# Substitutions in a minibinder against a clostridial YARHG domain

The binder covered a surface of the YARHG domain-containing protein from an unclassified Clostridium that was built partly from helices and partly from loops, including the end of the chain. Aromatic, polar and charged side chains all lay within it.

Target sequence: MIFGLLYHQKSSDTYLSKEQIQSLNNYQLGIARNEIYARHGYIFKVEQFRKYFESQSWYVPKYSNQSSISLNSIEEYNIKLIKDEEDRRGIQW

Starting binder, 73 residues: MPLYVTAEEIREIVREAGGDKKKAVRGLQRAVRAAARRGGISKEVAERKARRLKEAESMSDEEMRDFAFNVIL

The two are predicted to dock like this:
């Protein structure tokens, strides 16, 4: 997966498919969902995600509360699609 | 009525609990279980989330909302 430039931008602009989501390993799945929040400046409390996104050159921290973030309808759909797969796999972050 | 829990529902449950952590957690657990009864998630997933939500009893309201958001949504 390249830096997520193509991957992450697509999750804000394009509806993802179940097939695309199912091809990701557990870590990639968590990064994919949380990048949508990171693009809006969410400041992660989970250390794994905080460290990952703080290392990304495009990341600009802005909000410590997810409820402060307004998502478009494509982003909402993609987040739920990814979350449903995380739930199916039993992933806990 | 949504098949799953919404962000608005999470916020309302925490607000209505008025700082009572156990009341807030019970409300969140009830919402997740109700979503399972409506078919929005499996019963197994709902119980897993309900178990995880108990961790929020020690959190501030702000932390609890964010944690619940992460667990449920």

On the target, helices contributed Y37, Q66, S67, I79, K80, K83 and D87 to this surface, and loops contributed Y42, K45, V46, S64, N65, G90, Q92 and W93. All structures and binding effects described here were computed rather than measured, and may be mistaken.

In each round, a script made substitutions in the parent, meaning the best design up to that point, and the variant was compared with it. The first parent was the starting binder, which could not be placed on the target with confidence.

## Helices 3 and 4

In the presence of R11N/V71E/I72Y, predicted binding to the target appeared diminished. The binder lost a positive charge in helix 1 and exchanged two aliphatic residues in helix 4 for an acid and an aromatic. Neither design had a reliable pose, so contacts could not explain the loss, and the starting binder remained the parent.

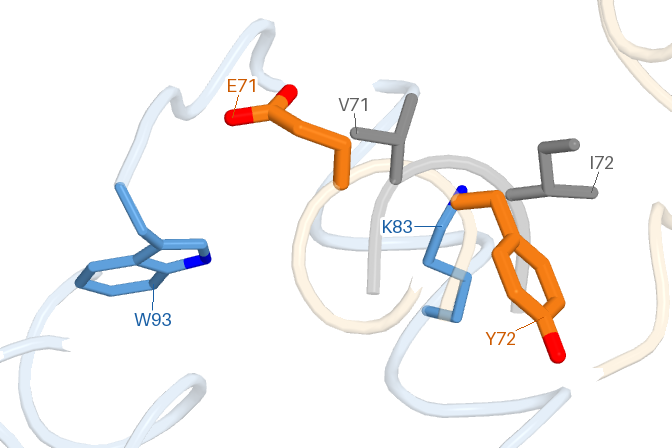
Binder substitutions V71E/I72Y near target K83 and W93, with old side chains in gray, new ones in orange and target residues in blue. Here and below, any dashes link polar atoms that lie close in one sampled model; the description keeps to bonds found in a majority of the models.

The K49R variant was predicted to bind less avidly than the parent. Arginine kept the positive charge at this helix 3 position but spread it over a broader, flat group. The binder's placement stayed uncertain, and the substitution was dropped.

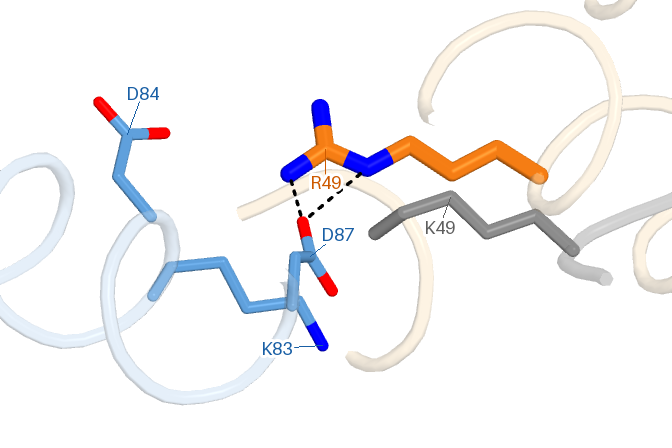
Binder K49R with target K83, D84 and D87.

The F69W variant's modelled grip on the target was looser than before. Tryptophan enlarged an aromatic side chain in helix 4 and added a hydrogen-bond donor, but no dependable interface formed. Phenylalanine was retained.

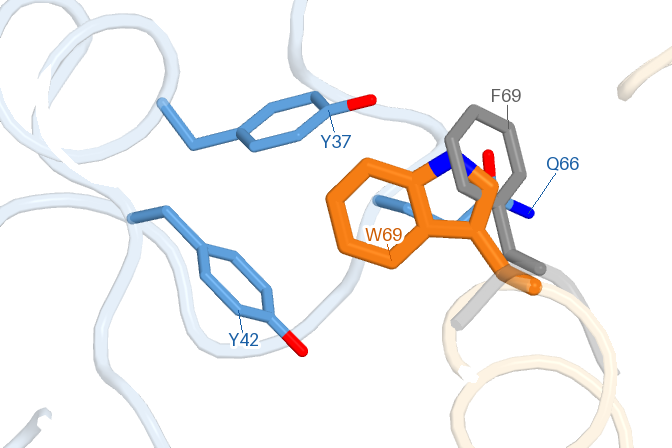
Binder F69W with target Y37, Y42 and Q66.

The binder bearing V45A/V71I/L73I was expected to engage the target less tightly than the parent did. These substitutions shrank a side chain in helix 3, enlarged one in helix 4 and shifted the branch point of the terminal residue. All were hydrophobic exchanges, and with the pose unresolved, none could be singled out. The set was discarded.

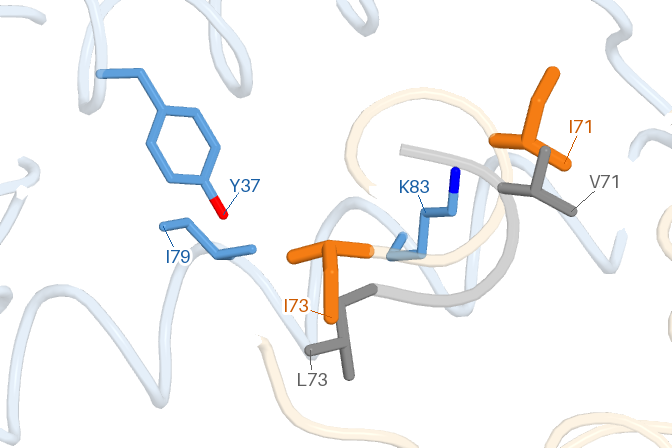
Binder V71I/L73I with target Y37, I79 and K83.

After D66W, the binder was predicted to bind more loosely. A short acidic side chain in helix 4 gave way to a bulky, uncharged ring system that could not form a salt bridge. No trustworthy contacts were available before or after, and aspartate stayed.

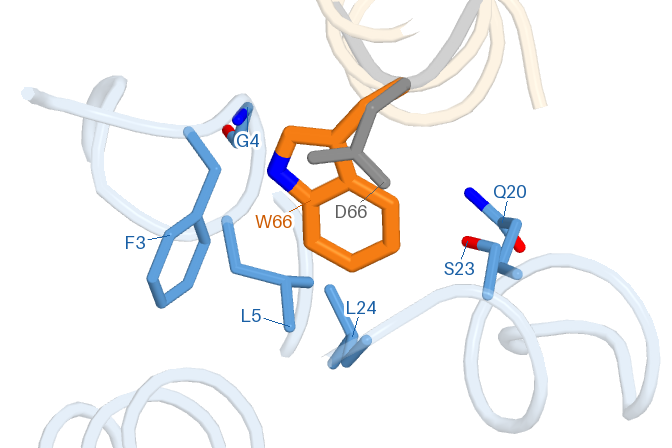
Binder D66W near target F3, L5, Q20 and L24, with the old binder superposed on the new pose.

## The C-terminal residue and helix 3

The predicted verdict on L73K was a loss. Lysine put a flexible, positively charged side chain in place of leucine in the loop that ended the binder. It did not settle the binder on the target and was not kept.

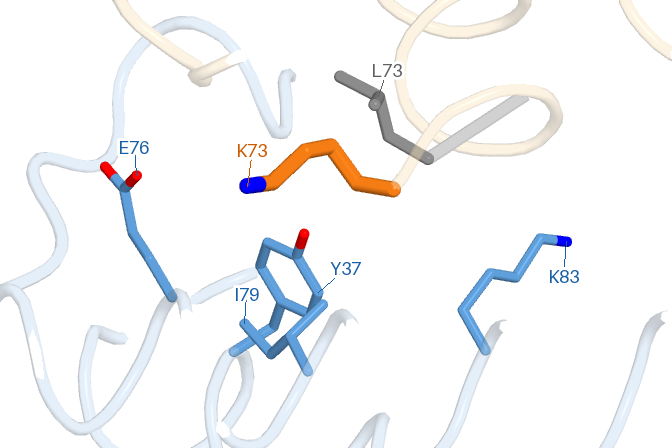
Binder L73K with target Y37, E76, I79 and K83.

With L73Q present, computed binding again appeared diminished. Glutamine was polar but neutral, so added charge could not account for both losses at this position. Leucine's hydrophobicity may have mattered, although no reliable pose supported that inference. The parent was unchanged.

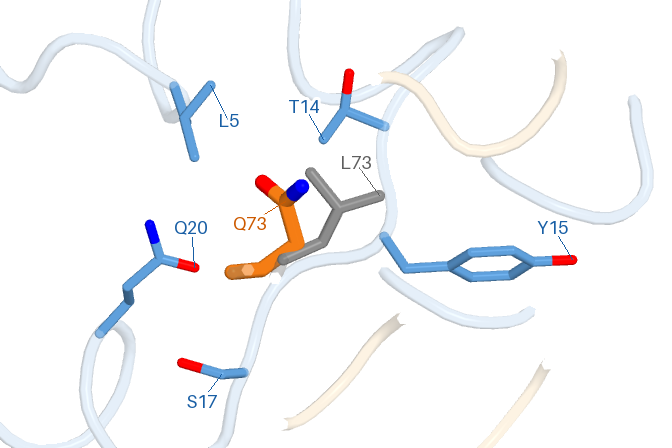
Binder L73Q near target L5, T14, Y15 and Q20, with the old binder superposed on the new pose.

The V45H variant was predicted to bind the target less avidly than the parent. A small, branched hydrophobic side chain in helix 3 became a larger polar ring. The binding mode remained undefined, leaving the cause unknown, and valine was kept.

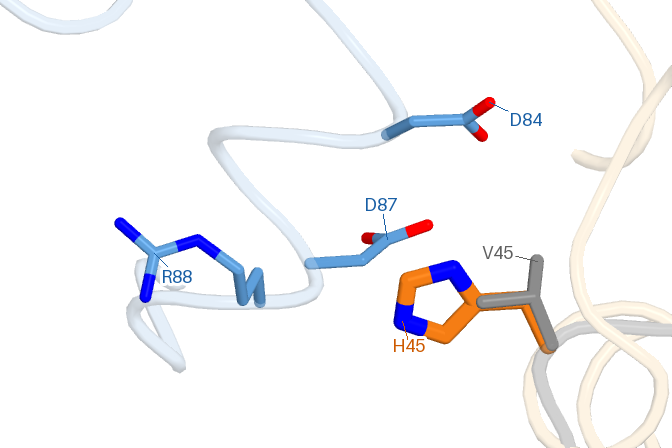
Binder V45H near target D84, D87 and R88, with the old binder superposed on the new pose.

The R52M/V71K/L73E variant's predicted hold on the target was looser than before. It removed a positive charge from helix 3 and placed opposite charges at two formerly hydrophobic positions near the C terminus. The pose was still doubtful, the individual effects could not be separated, and none of the substitutions went forward.

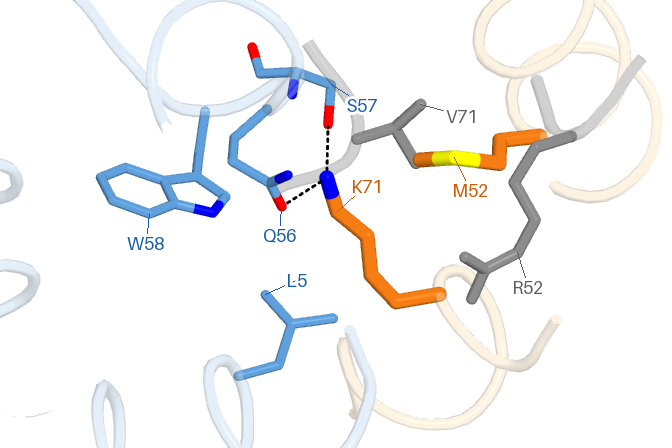
Binder R52M/V71K near target L5, Q56, S57 and W58, with the old binder superposed on the new pose.

## The end of helix 4 and the adjoining helices

The binder bearing K49I/A50V/N70R was modelled as engaging the target less tightly than the parent. Helix 3 gained two β-branched residues, which generally suit helices less well than lysine and alanine, while helix 4 gained a long cationic side chain. Either change could have contributed, but no credible interface was available to decide. The variant was set aside.

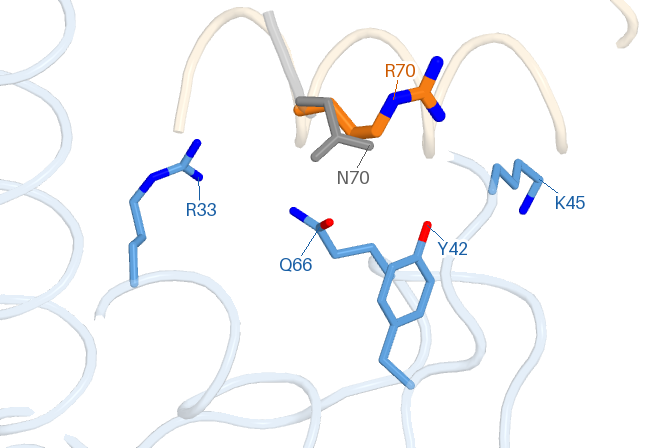
Binder N70R with target R33, Y42, K45 and Q66.

After V71Y, the binder was expected to bind more loosely. This was a lone substitution, so the loss could be assigned to exchanging a compact valine for a large phenolic side chain near the end of helix 4. Its structural basis was unclear because neither design docked convincingly, and valine stayed.

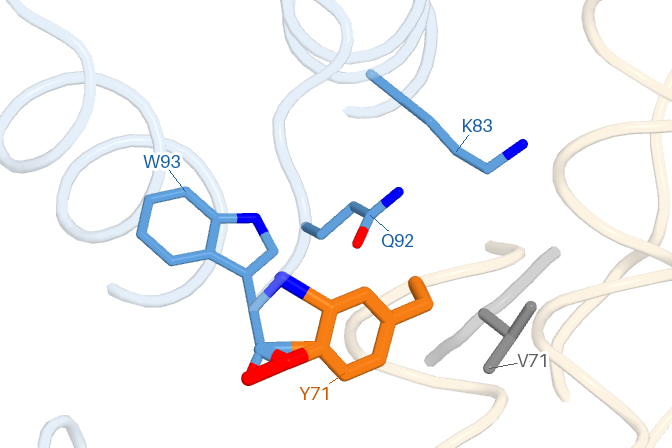
Binder V71Y with target K83, Q92 and W93.

For K49M, the computed verdict was a loss. Methionine preserved much of lysine's length and flexibility in helix 3 but removed its charge. Since arginine had also fared worse, charge alone did not seem to account for the preference for lysine. The pose remained uncertain, and the parent stood.

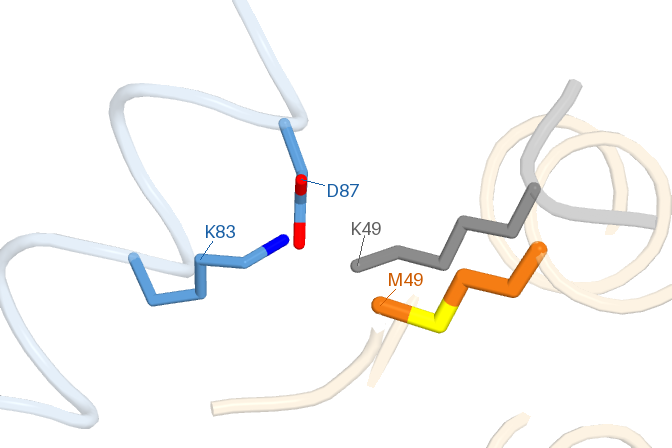
Binder K49M with target K83 and D87.

In the presence of D66N/N70H/L73A, modelled binding appeared diminished. The substitutions neutralized an acid and introduced an imidazole ring in helix 4, and cut the terminal side chain back to a methyl group. No reliable contacts emerged to apportion the effect, and the combination was rejected.

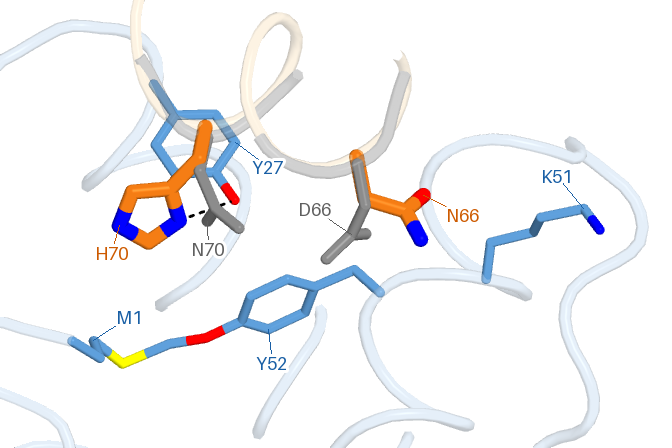
Binder D66N/N70H near target M1, Y27, K51 and Y52, with the old binder superposed on the new pose.

The N70H variant was predicted to bind more avidly than the parent, and replaced it. Whereas the asparagine design had no settled position, this one adopted a confident pose. Binder H70 lay against target W93 and hydrogen-bonded to that residue's backbone, while its own backbone hydrogen-bonded to target K83.

Histidine plausibly suited this site because it combined a flat aromatic face for the tryptophan with ring nitrogens capable of hydrogen bonding. The same substitution had been part of the preceding, poorer variant, which implied that D66N, L73A or both had outweighed its benefit.

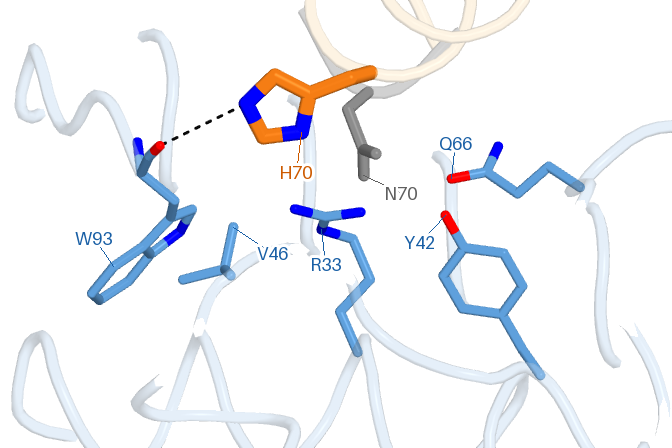
Binder N70H with target R33, Y42, V46, Q66 and W93.

The R26E/F69H/I72V variant's predicted grip was tighter than before, and all three substitutions were carried forward. Binder F69 had rested against target Q66 and S67. Histidine kept those contacts, extended to target Y37 and added a hydrogen bond to Q66. Elsewhere in helix 4, binder D66 came to lie against target Y42.

Position 26, in helix 2, made no persistent contact with the target as either arginine or glutamate, and position 72 only grazed target K83 as either isoleucine or valine. The new contacts pointed toward H69, but this round alone could not assign the credit.

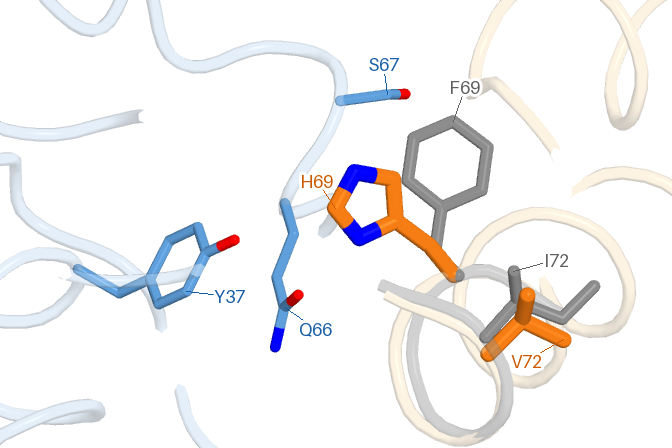
Binder F69H/I72V with target Y37, Q66 and S67.

## Helices 3 and 4 along the target's loops

The binder bearing R52E/E62M/V71L was predicted to engage the target far less tightly than the parent, and was discarded. In the parent, R52 of helix 3 hydrogen-bonded to the backbone of target W93. In helix 4, E62 hydrogen-bonded to and lay against target N65, and the backbone of V71 hydrogen-bonded to target K83. The variant no longer had a dependable pose.

Glutamate could not replace arginine as a hydrogen-bond donor, and methionine lacked the carboxylate of E62, whereas leucine could in principle have kept a backbone bond. The polar positions were therefore plausible sources of the loss, although neither was tested alone.

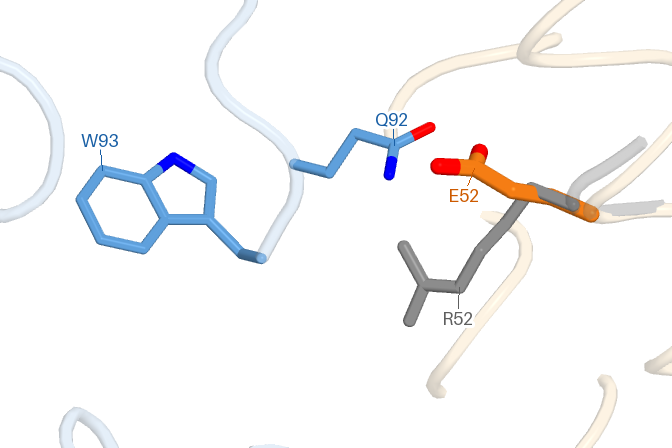
Binder R52E near target Q92 and W93, with the variant superposed on the earlier design's pose.

After V72I, the binder was predicted to bind far more tightly, and this variant became the parent. The substitution restored the original isoleucine near the end of helix 4. Both side chains made only glancing contact with target K83, so the contacts did not explain so large a gain. Isoleucine may have supported the helix or the binder's internal packing better. The result also suggested that the earlier gain from R26E/F69H/I72V had come despite the valine.

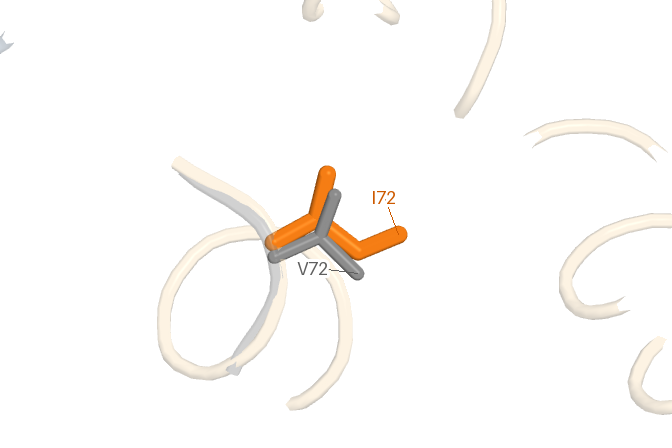
Binder V72I, with no target residue near enough to be drawn.

The predicted verdict on H69F was a large loss, and histidine was retained. In this parent, H69 lay against target Q66, while the restored phenylalanine touched both Q66 and S67. However, binder D66 lost its packing against target Y42, and binder E62 exchanged a backbone hydrogen bond to target N65 for a side-chain bond and packing.

This reversion isolated position 69 and showed that wider contact did not mean better predicted binding. A small polar ring probably suited the glutamine and serine of this patch better than a larger, more hydrophobic one, and may have let helix 4 seat more favorably. That reading also fitted the earlier loss with tryptophan.

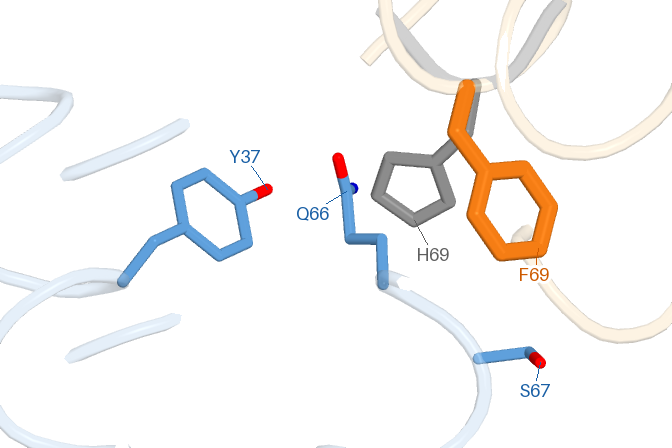
Binder H69F with target Y37, Q66 and S67.

With D66E present, predicted binding appeared greatly diminished, and aspartate was kept. Binder D66 had formed a salt bridge with target K45, hydrogen-bonded to target Y42 and the backbone of target Q66, and packed against Y42 and N65. Glutamate preserved all of these except the packing against Y42.

Other contacts shifted as well. Binder R48 lost contact with target Q92, the backbone of binder V71 lost its bond to target K83, and binder E62 bonded to target N65 through its side chain instead of its backbone. The extra methylene probably displaced the binder slightly as the carboxylate held on to its partners, so length seemed to matter as well as charge.

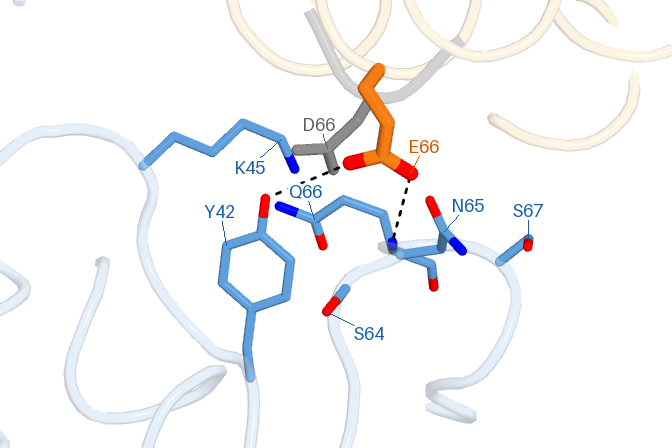
Binder D66E with target Y42, K45, N65 and Q66.

## The interface as a whole

The best design was the parent established by V72I, which differed from the starting binder by R26E/F69H/N70H. It had a confident modelled interface and was predicted to bind far better than the start.

Final binder: MPLYVTAEEIREIVREAGGDKKKAVEGLQRAVRAAARRGGISKEVAERKARRLKEAESMSDEEMRDFAHHVIL

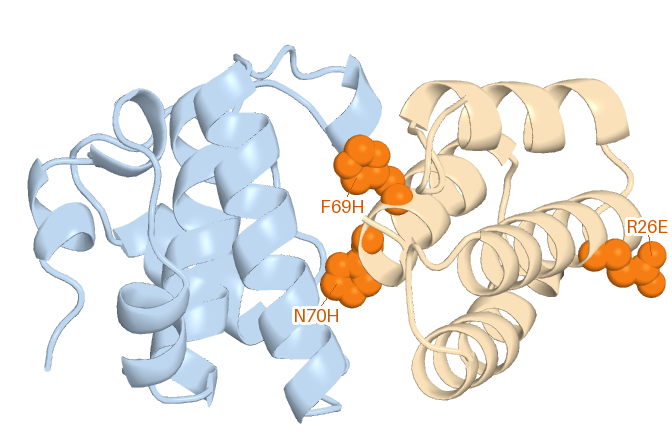
The whole final complex, with the target in pale blue, the binder in pale orange and the side chains that differ from the start as orange spheres.

The predictions favored an interface carried largely by compact polar side chains on binder helix 4. Position 70 called for histidine, to lie against target W93 and bond to its backbone. Position 69 called for a small polar ring beside target Q66, and position 66 for a short carboxylate among target Y42, K45, N65 and Q66. Backbone hydrogen bonds from binder E62 to target N65, and from binder H70 and V71 to target K83, held the helix along its length. Isoleucine was strongly preferred to valine at position 72 despite hardly meeting the target, while the contribution of E26 was never isolated.

Helix 3 supplied mainly basic side chains. Binder K49 formed a salt bridge with target D87, R48 bonded to the backbone of D87 and lay against G90 and Q92, and R52 bonded to the backbone of W93. Binder V45 also packed against target D87, and binder Y4 against target K80.

The predictions argued most clearly against a longer acid at position 66, phenylalanine at 69, valine at 72 and the combination R52E/E62M/V71L. Tryptophan at 66 or 69, tyrosine at 71, histidine at 45, and replacements of K49 or L73 were also disfavored, though on weaker evidence, since those comparisons involved designs without a reliable pose.